The target is a YopX family protein from Clostridium.

Target sequence: MSREIKFRIRDLKENKFIDLKEFIITFDSCGLEIYKNNGMILEEYEINQYTGLKDANNVDVYEGDLIPYQFNEDVKGVVRYGEYKNPFDDEHASHTGFYVDFREQKHKNLLRKDLGFWLKISCVCGNIYEIN

Starting minibinder sequence: MTNEEEFQELKEKVLVLAEKFKAAGKNPSEELKAEHKQVKDEVKDLRQRVDAGPADPQLDFLVEVIMLILIQDPNDEEFEKFMKKLLN

Predicted starting complex, target first:
Amino acid sequence: MSREIKFRIRDLKENKFIDLKEFIITFDSCGLEIYKNNGMILEEYEINQYTGLKDANNVDVYEGDLIPYQFNEDVKGVVRYGEYKNPFDDEHASHTGFYVDFREQKHKNLLRKDLGFWLKISCVCGNIYEIN
Amino acid sequence: MTNEEEFQELKEKVLVLAEKFKAAGKNPSEELKAEHKQVKDEVKDLRQRVDAGPADPQLDFLVEVIMLILIQDPNDEEFEKFMKKLLN
């Protein structure tokens, strides 16, 4: 079974997600470039990968989305991709995949980090670009 | 009632709820769901009072442990076993 592969792209200069229908994305030996239909290059951007998961509201979950800690809605974890450990893992065990990074949460080492768990009990409440 | 006394009462409620949800499996009653919401709200209130009061690292840690037990998957035996050890 193939999973859906899609991205969202944040224009950091305009501070908005781009409409992919209005852009051309090229990838060759010179690297990745993103052009507006008018030929202008998008110079400051970030690409967020779709995780393949939806929250309880059927909203697609991307890298950079915020997941609230249910007991303190001011504490939000960030959806990331990488290596992570759960608190009950053996010392040498680790996981690679999408996880929730609770950053400066006081007891973050007690928190399991696997994204699938958090999406069972919580929903996307924003993203890292819109907290200003 | 002191925060430590309330913690002990809520700890018992949380552990009993975890067992009730295991027994209910896929079909928890509306009464059980309402009880869970009530206990969750009580634990949130305790969390806030502990955060606002004098520093108490042991109580702070233990309140966090019962909060996590409330939101865990009752069928995740490894996580539950780990969290219960921390309460003792």

All structures and outcomes here are computed predictions, and none has been tested by experiment.

## Variant 1: I71A

The helix 3 replacement I71A in the binder is predicted to weaken binding to the target. In the starting design, which serves as the first template, I71 rests against target F71, W118 and I121. The alanine variant cannot be placed on the target reliably, plausibly because a methyl group is too small to fill this hydrophobic patch. I71 stays.

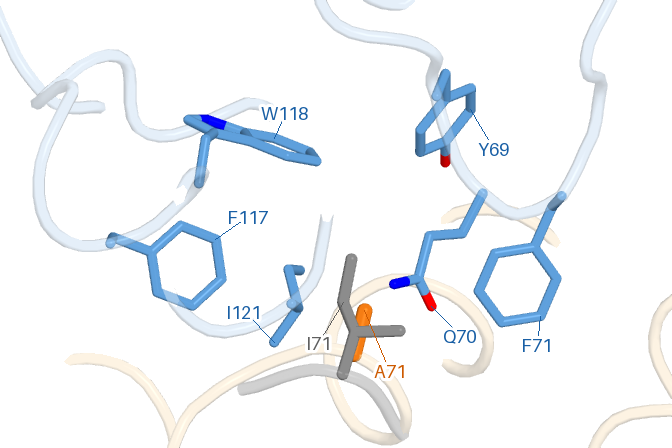
I71A, overlaid on the earlier design's pose, with target Y69, Q70, F71, F117, W118 and I121 (old side chain gray, new one orange, target residues blue). Each close-up shows one of several predicted models, with close polar atoms joined by dashes; only those that persist from model to model count as bonds in the text.

## Variant 2: V65Y

Introduced into the binder, V65Y lowers the predicted affinity. V65, on helix 3, only grazes target L110, and with tyrosine the binding mode becomes uncertain. The ring may be too bulky for this spot, though there are no dependable contacts to confirm it. The template is unchanged.

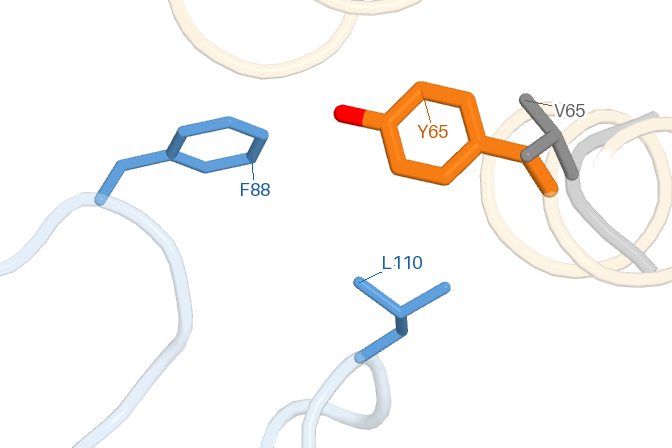
V65Y with target F88 and L110.

## Variant 3: V43Y

V43Y is expected to weaken binding. Binder V43 sits on helix 2, just within reach of target F71. Tyrosine could in principle stack with that ring, but no trustworthy complex emerges, perhaps because the larger side chain crowds its surroundings. Valine is retained.

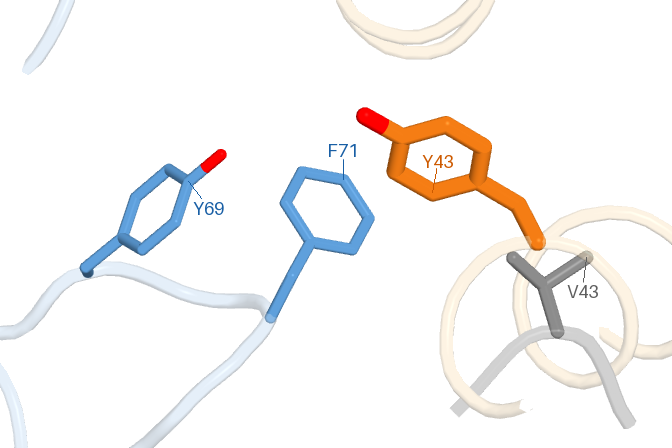
V43Y with target Y69 and F71.

## Variant 4: L68Q

On helix 3 of the binder, L68Q strengthens predicted binding to the target. Leucine lies against target Y69, L110 and L111. Glutamine keeps the L111 contact and hydrogen-bonds to Y69, so its amide probably suits the tyrosine's polar hydroxyl while its methylenes still provide some packing. The gain comes even though binder R47 now lies near target K106, another positive charge. This variant becomes the template.

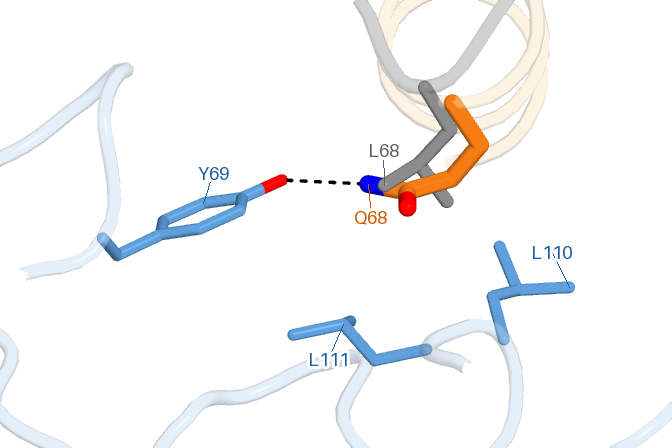
L68Q with target Y69, L110 and L111.

## Variant 5: K44W

With K44W in the binder, the computed affinity is essentially conserved. K44, on helix 2, leans on target F71, and tryptophan extends that contact to N72. Binder I71 also reaches target Q70, but binder K40 loses its hydrogen bond to Q70. These changes may offset each other, and the replacement is not carried forward.

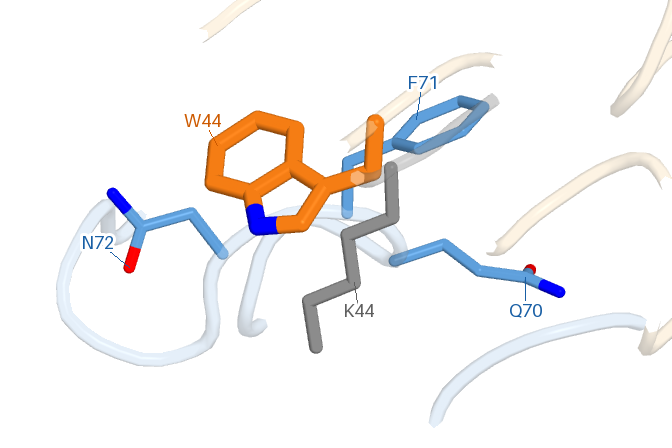
K44W with target Q70, F71 and N72.

## Variant 6: I71A

I71A, now made in the L68Q template, is expected to weaken binding severely. Here the helix 3 isoleucine nestles among target F71, F117, W118 and I121, and alanine again leaves the binder without a well-defined placement. Seeing this in both backgrounds suggests that I71 is a hydrophobic anchor. It remains in the template.

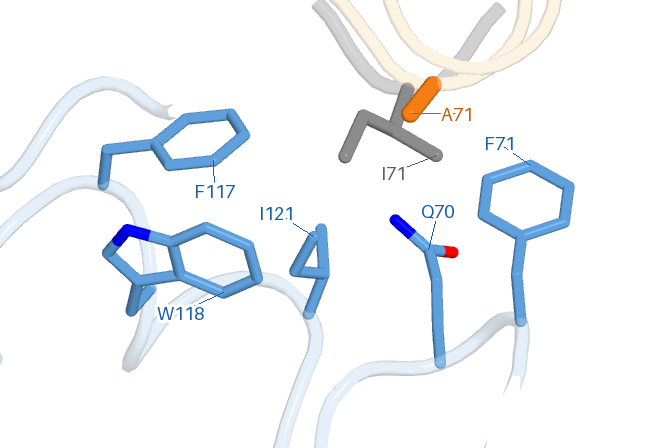
I71A with target Q70, F71, F117, W118 and I121.

## Variant 7: L70M

The helix 3 replacement L70M in the binder leaves modelled binding about as it is. Leucine packs against target F71, whereas methionine only brushes it. Tight packing therefore seems dispensable here, at least when the side chain remains nonpolar. The template keeps L70.

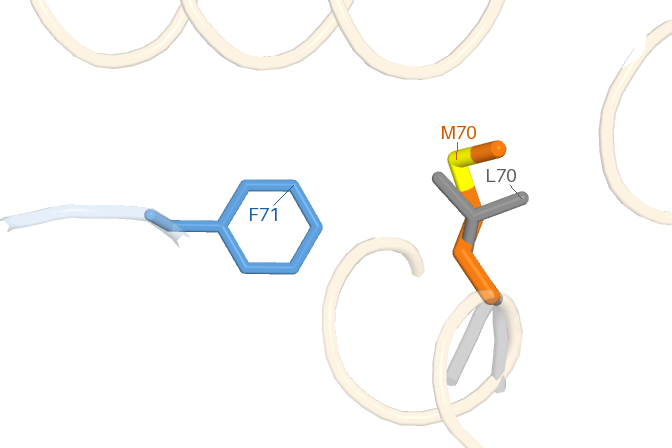
L70M with target F71.

## Variant 8: F61E

Introduced into the binder, F61E improves the predicted affinity. The helix 3 phenylalanine lies against target L110, while glutamate makes only glancing contact with H107 and L110, so local packing does not explain the gain.

An acid may suit this stretch of the target, which includes K106 and H107, although no salt bridge from E61 appears. Losing the ring may also let helix 4 settle differently: binder K81, F82 and K85 pick up target F88, R112 and P87, respectively, as binder F79 leaves F88. The template is now L68Q/F61E.

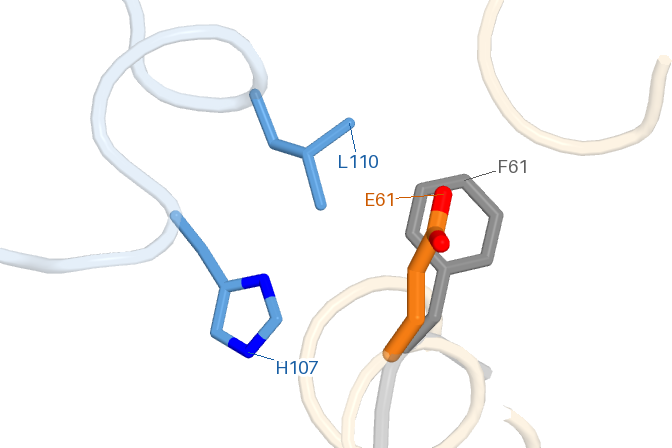
F61E with target H107 and L110.

## Variant 9: F82K

F82K is expected to leave binding largely as is. Binder F82, on helix 4, covers target P87, F88 and R112, and lysine retains only F88. Binder F79 moves onto those same residues, which may compensate, while binder K81 and K85 lose their packing on F88 and P87, respectively. The replacement is set aside.

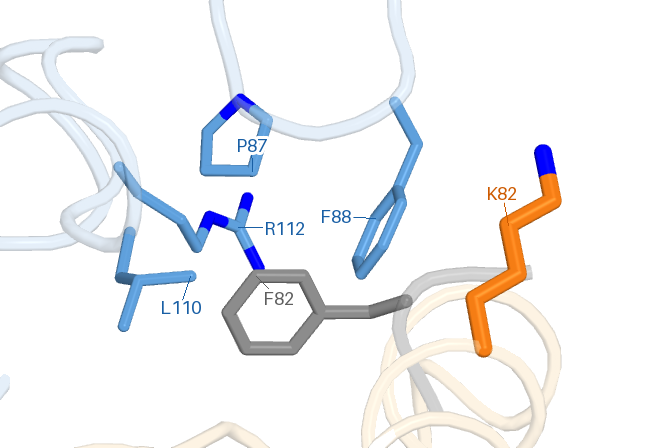
F82K with target P87, F88, L110 and R112.

## Variant 10: F82A

At the same helix 4 position, F82A in the binder has little effect on predicted binding. Alanine gives up P87 and R112 on the target and scarcely reaches F88. Binder D60, Q72 and E78 gain packing on target H107, R112 and N86, respectively, while binder Q68 leaves L110 and K85 leaves P87.

Since both lysine and alanine are tolerated, the ring appears inessential despite its broad contact, perhaps because other residues can adjust. The template still carries F82.

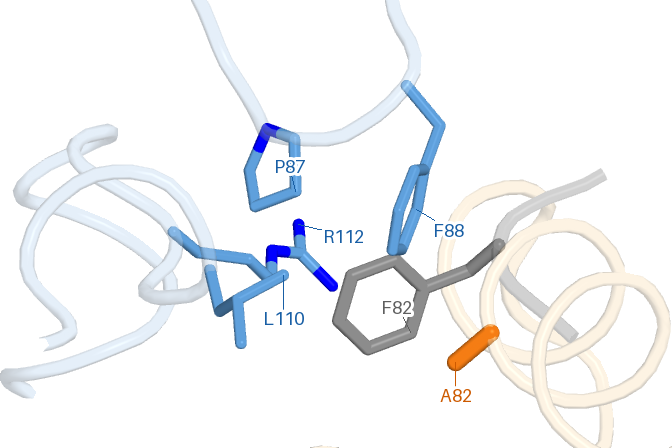
F82A with target P87, F88, L110 and R112.

## Variant 11: L70R

Placed in the binder, L70R sharply compromises the computed affinity. The helix 3 leucine lies on target F71, and the arginine variant has no credible docked arrangement. Methionine is tolerated with little F71 contact, so lost packing alone is an unlikely cause. More probably, a large charged group is hard to accommodate in this nonpolar setting. L70 stays.

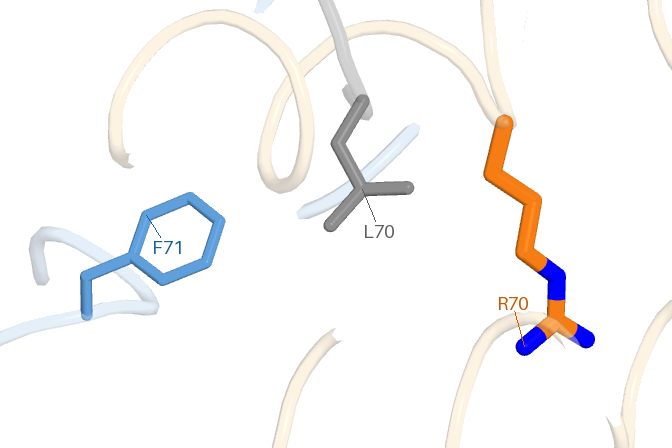
L70R, overlaid on the earlier design's pose, with target F71.

## Variant 12: K44W

K44W, this time in the L68Q/F61E template, is expected to improve binding. As before, the helix 2 tryptophan spans target F71 and N72 where lysine meets only F71, and binder K40 loses its hydrogen bond to Q70. Farther away, binder Q72 and E78 now pack against target R112, with E78 also nearing the like-charged D89. Binder Q68 and K85 release target L110 and P87, respectively.

The broad indole plausibly covers the F71 loop better, but the same local contacts bring no gain in variant 5. The benefit thus seems to depend on the F61E background, possibly through the fit around R112. L68Q/F61E/K44W becomes the template.

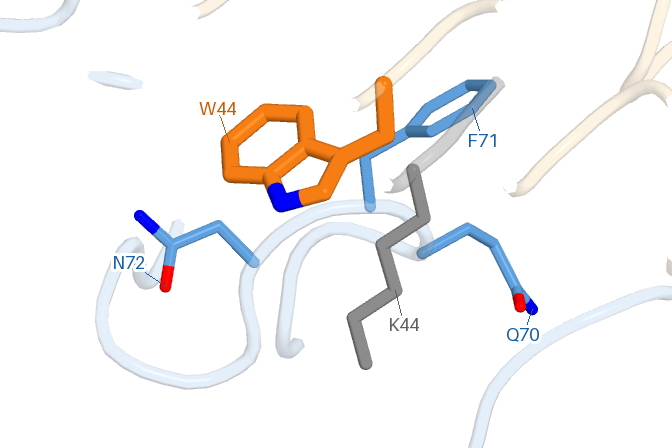
K44W with target Q70, F71 and N72.

## Variant 13: K81V

The helix 4 replacement K81V in the binder greatly weakens predicted binding to the target. Lysine lays its aliphatic stem on target F88 and forms a salt bridge with D89. Valine, short and uncharged, cannot form the bridge and hardly meets F88.

The disturbance spreads: binder E64 and Q68 lose their hydrogen bonds to target Y69, and binder Q72 no longer packs on R112. New contacts from binder K40, W44 and E78 to the target's Q70 backbone, Y69 and F88, respectively, do not make up for it. Lysine's reach and charge both seem useful, and it is kept.

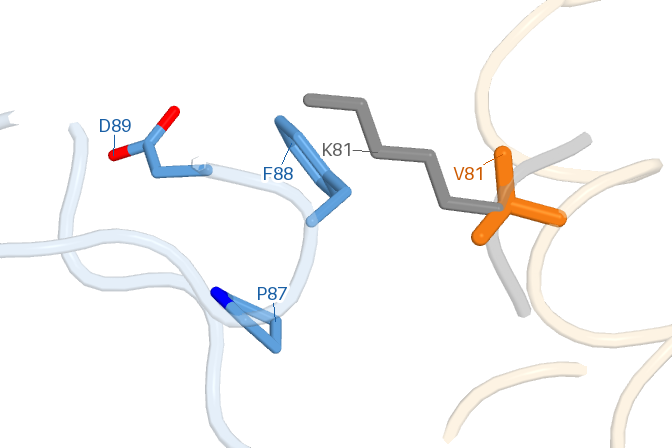
K81V with target P87, F88 and D89.

## Variant 14: E78D

Introduced into the binder, E78D reduces the modelled affinity. E78, on helix 4, packs against target R112 while lying close to the acidic D89. Aspartate instead touches F88 and forms a salt bridge with R112. Binder K40 also gains a hydrogen bond to the target's Q70 backbone, and binder Q68 regains L110.

However, binder K81 loses its salt bridge to D89, and binder Q72 loses its packing on R112. The shorter acid may gain its own ion pair at the expense of more useful contacts. The template keeps E78.

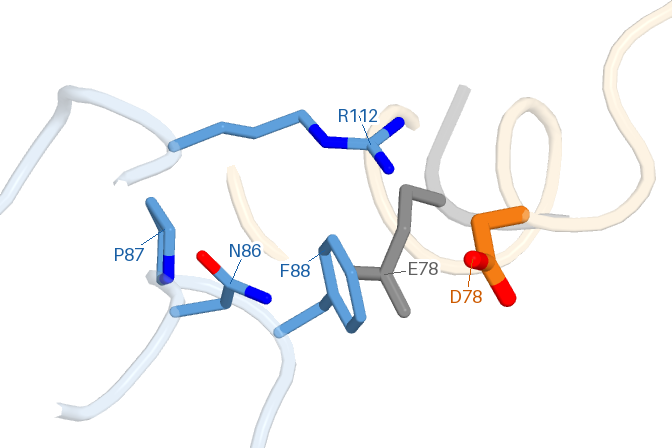
E78D with target N86, P87, F88 and R112.

## Variant 15: Q72W

Q72W is expected to weaken binding substantially. Binder Q72, in the loop after helix 3, hydrogen-bonds to target R112 and lies against R112 and F117. Tryptophan keeps that packing and adds F88, but forfeits the hydrogen bond.

Its bulk may also displace helix 4: binder E78 and F82 lose target R112, and the bridge from binder K81 to target D89 breaks again. A new hydrogen bond from binder K40 to the target's Q70 backbone does not compensate. Glutamine is retained.

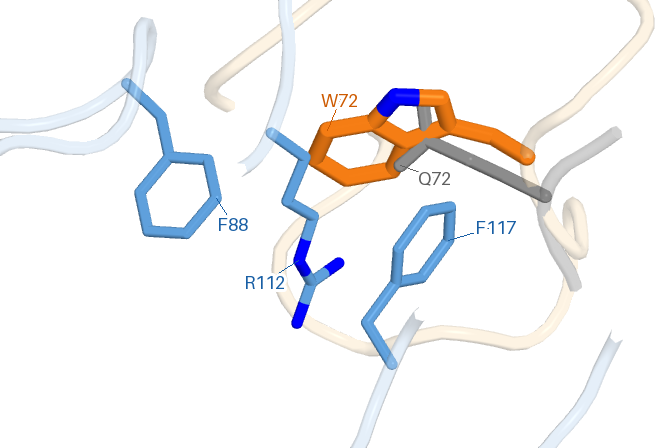
Q72W with target F88, R112 and F117.

## Variant 16: D60E

On helix 3 of the binder, D60E leaves predicted binding about the same. Either acid forms a salt bridge with target K106 and a hydrogen bond with H107. Glutamate adds packing on H107, and binder E61 settles against target L110, without clear benefit. The carboxylate probably matters more than its exact reach, and D60 stays.

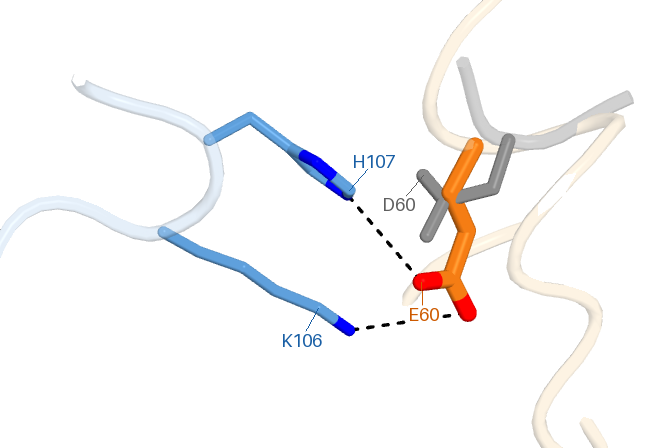
D60E with target K106 and H107.

## The best design and what the predictions favor

The best design is K44W/F61E/L68Q, with a confidently modelled interface and far better predicted binding than the starting design.

Final sequence: MTNEEEFQELKEKVLVLAEKFKAAGKNPSEELKAEHKQVKDEVWDLRQRVDAGPADPQLDELVEVIMQILIQDPNDEEFEKFMKKLLN

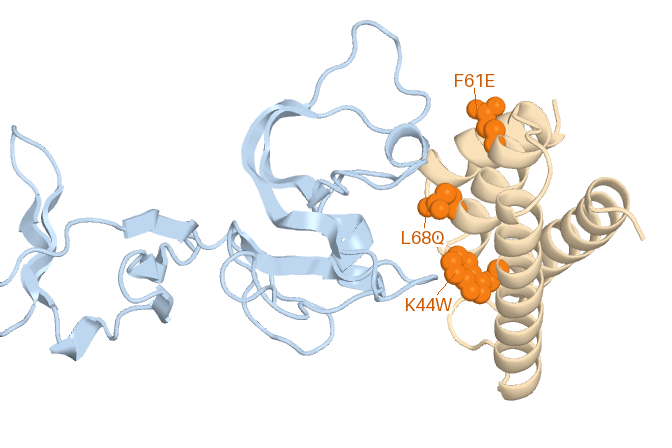
The whole final complex, with the target pale blue, the binder pale orange and the side chains that differ from the start as orange spheres.

The predictions favor a hydrophobic center built around target F71. Binder position 71 needs a sizeable nonpolar side chain such as isoleucine to meet target F71, F117, W118 and I121. Binder M67 and a nonpolar residue at 70 lie alongside it, and tryptophan at 44 covers target F71 and N72, helping only once E61 is present.

Around that center, polar side chains are favored. Binder E64 and Q68 hydrogen-bond to target Y69, either acid at 60 pairs with target K106 and H107, and glutamate is preferred to phenylalanine at 61. Binder Q72, D76 and E78 surround target R112, while the long, basic K81 engages target F88 and D89. Binder position 82 is forgiving.

The predictions argue against alanine at binder position 71, arginine at 70, tyrosine at 43 or 65, tryptophan at 72, aspartate at 78 and valine at 81. The last three all disrupt the salt bridge to target D89 and the packing around R112, so a new contact is best judged together with those it displaces.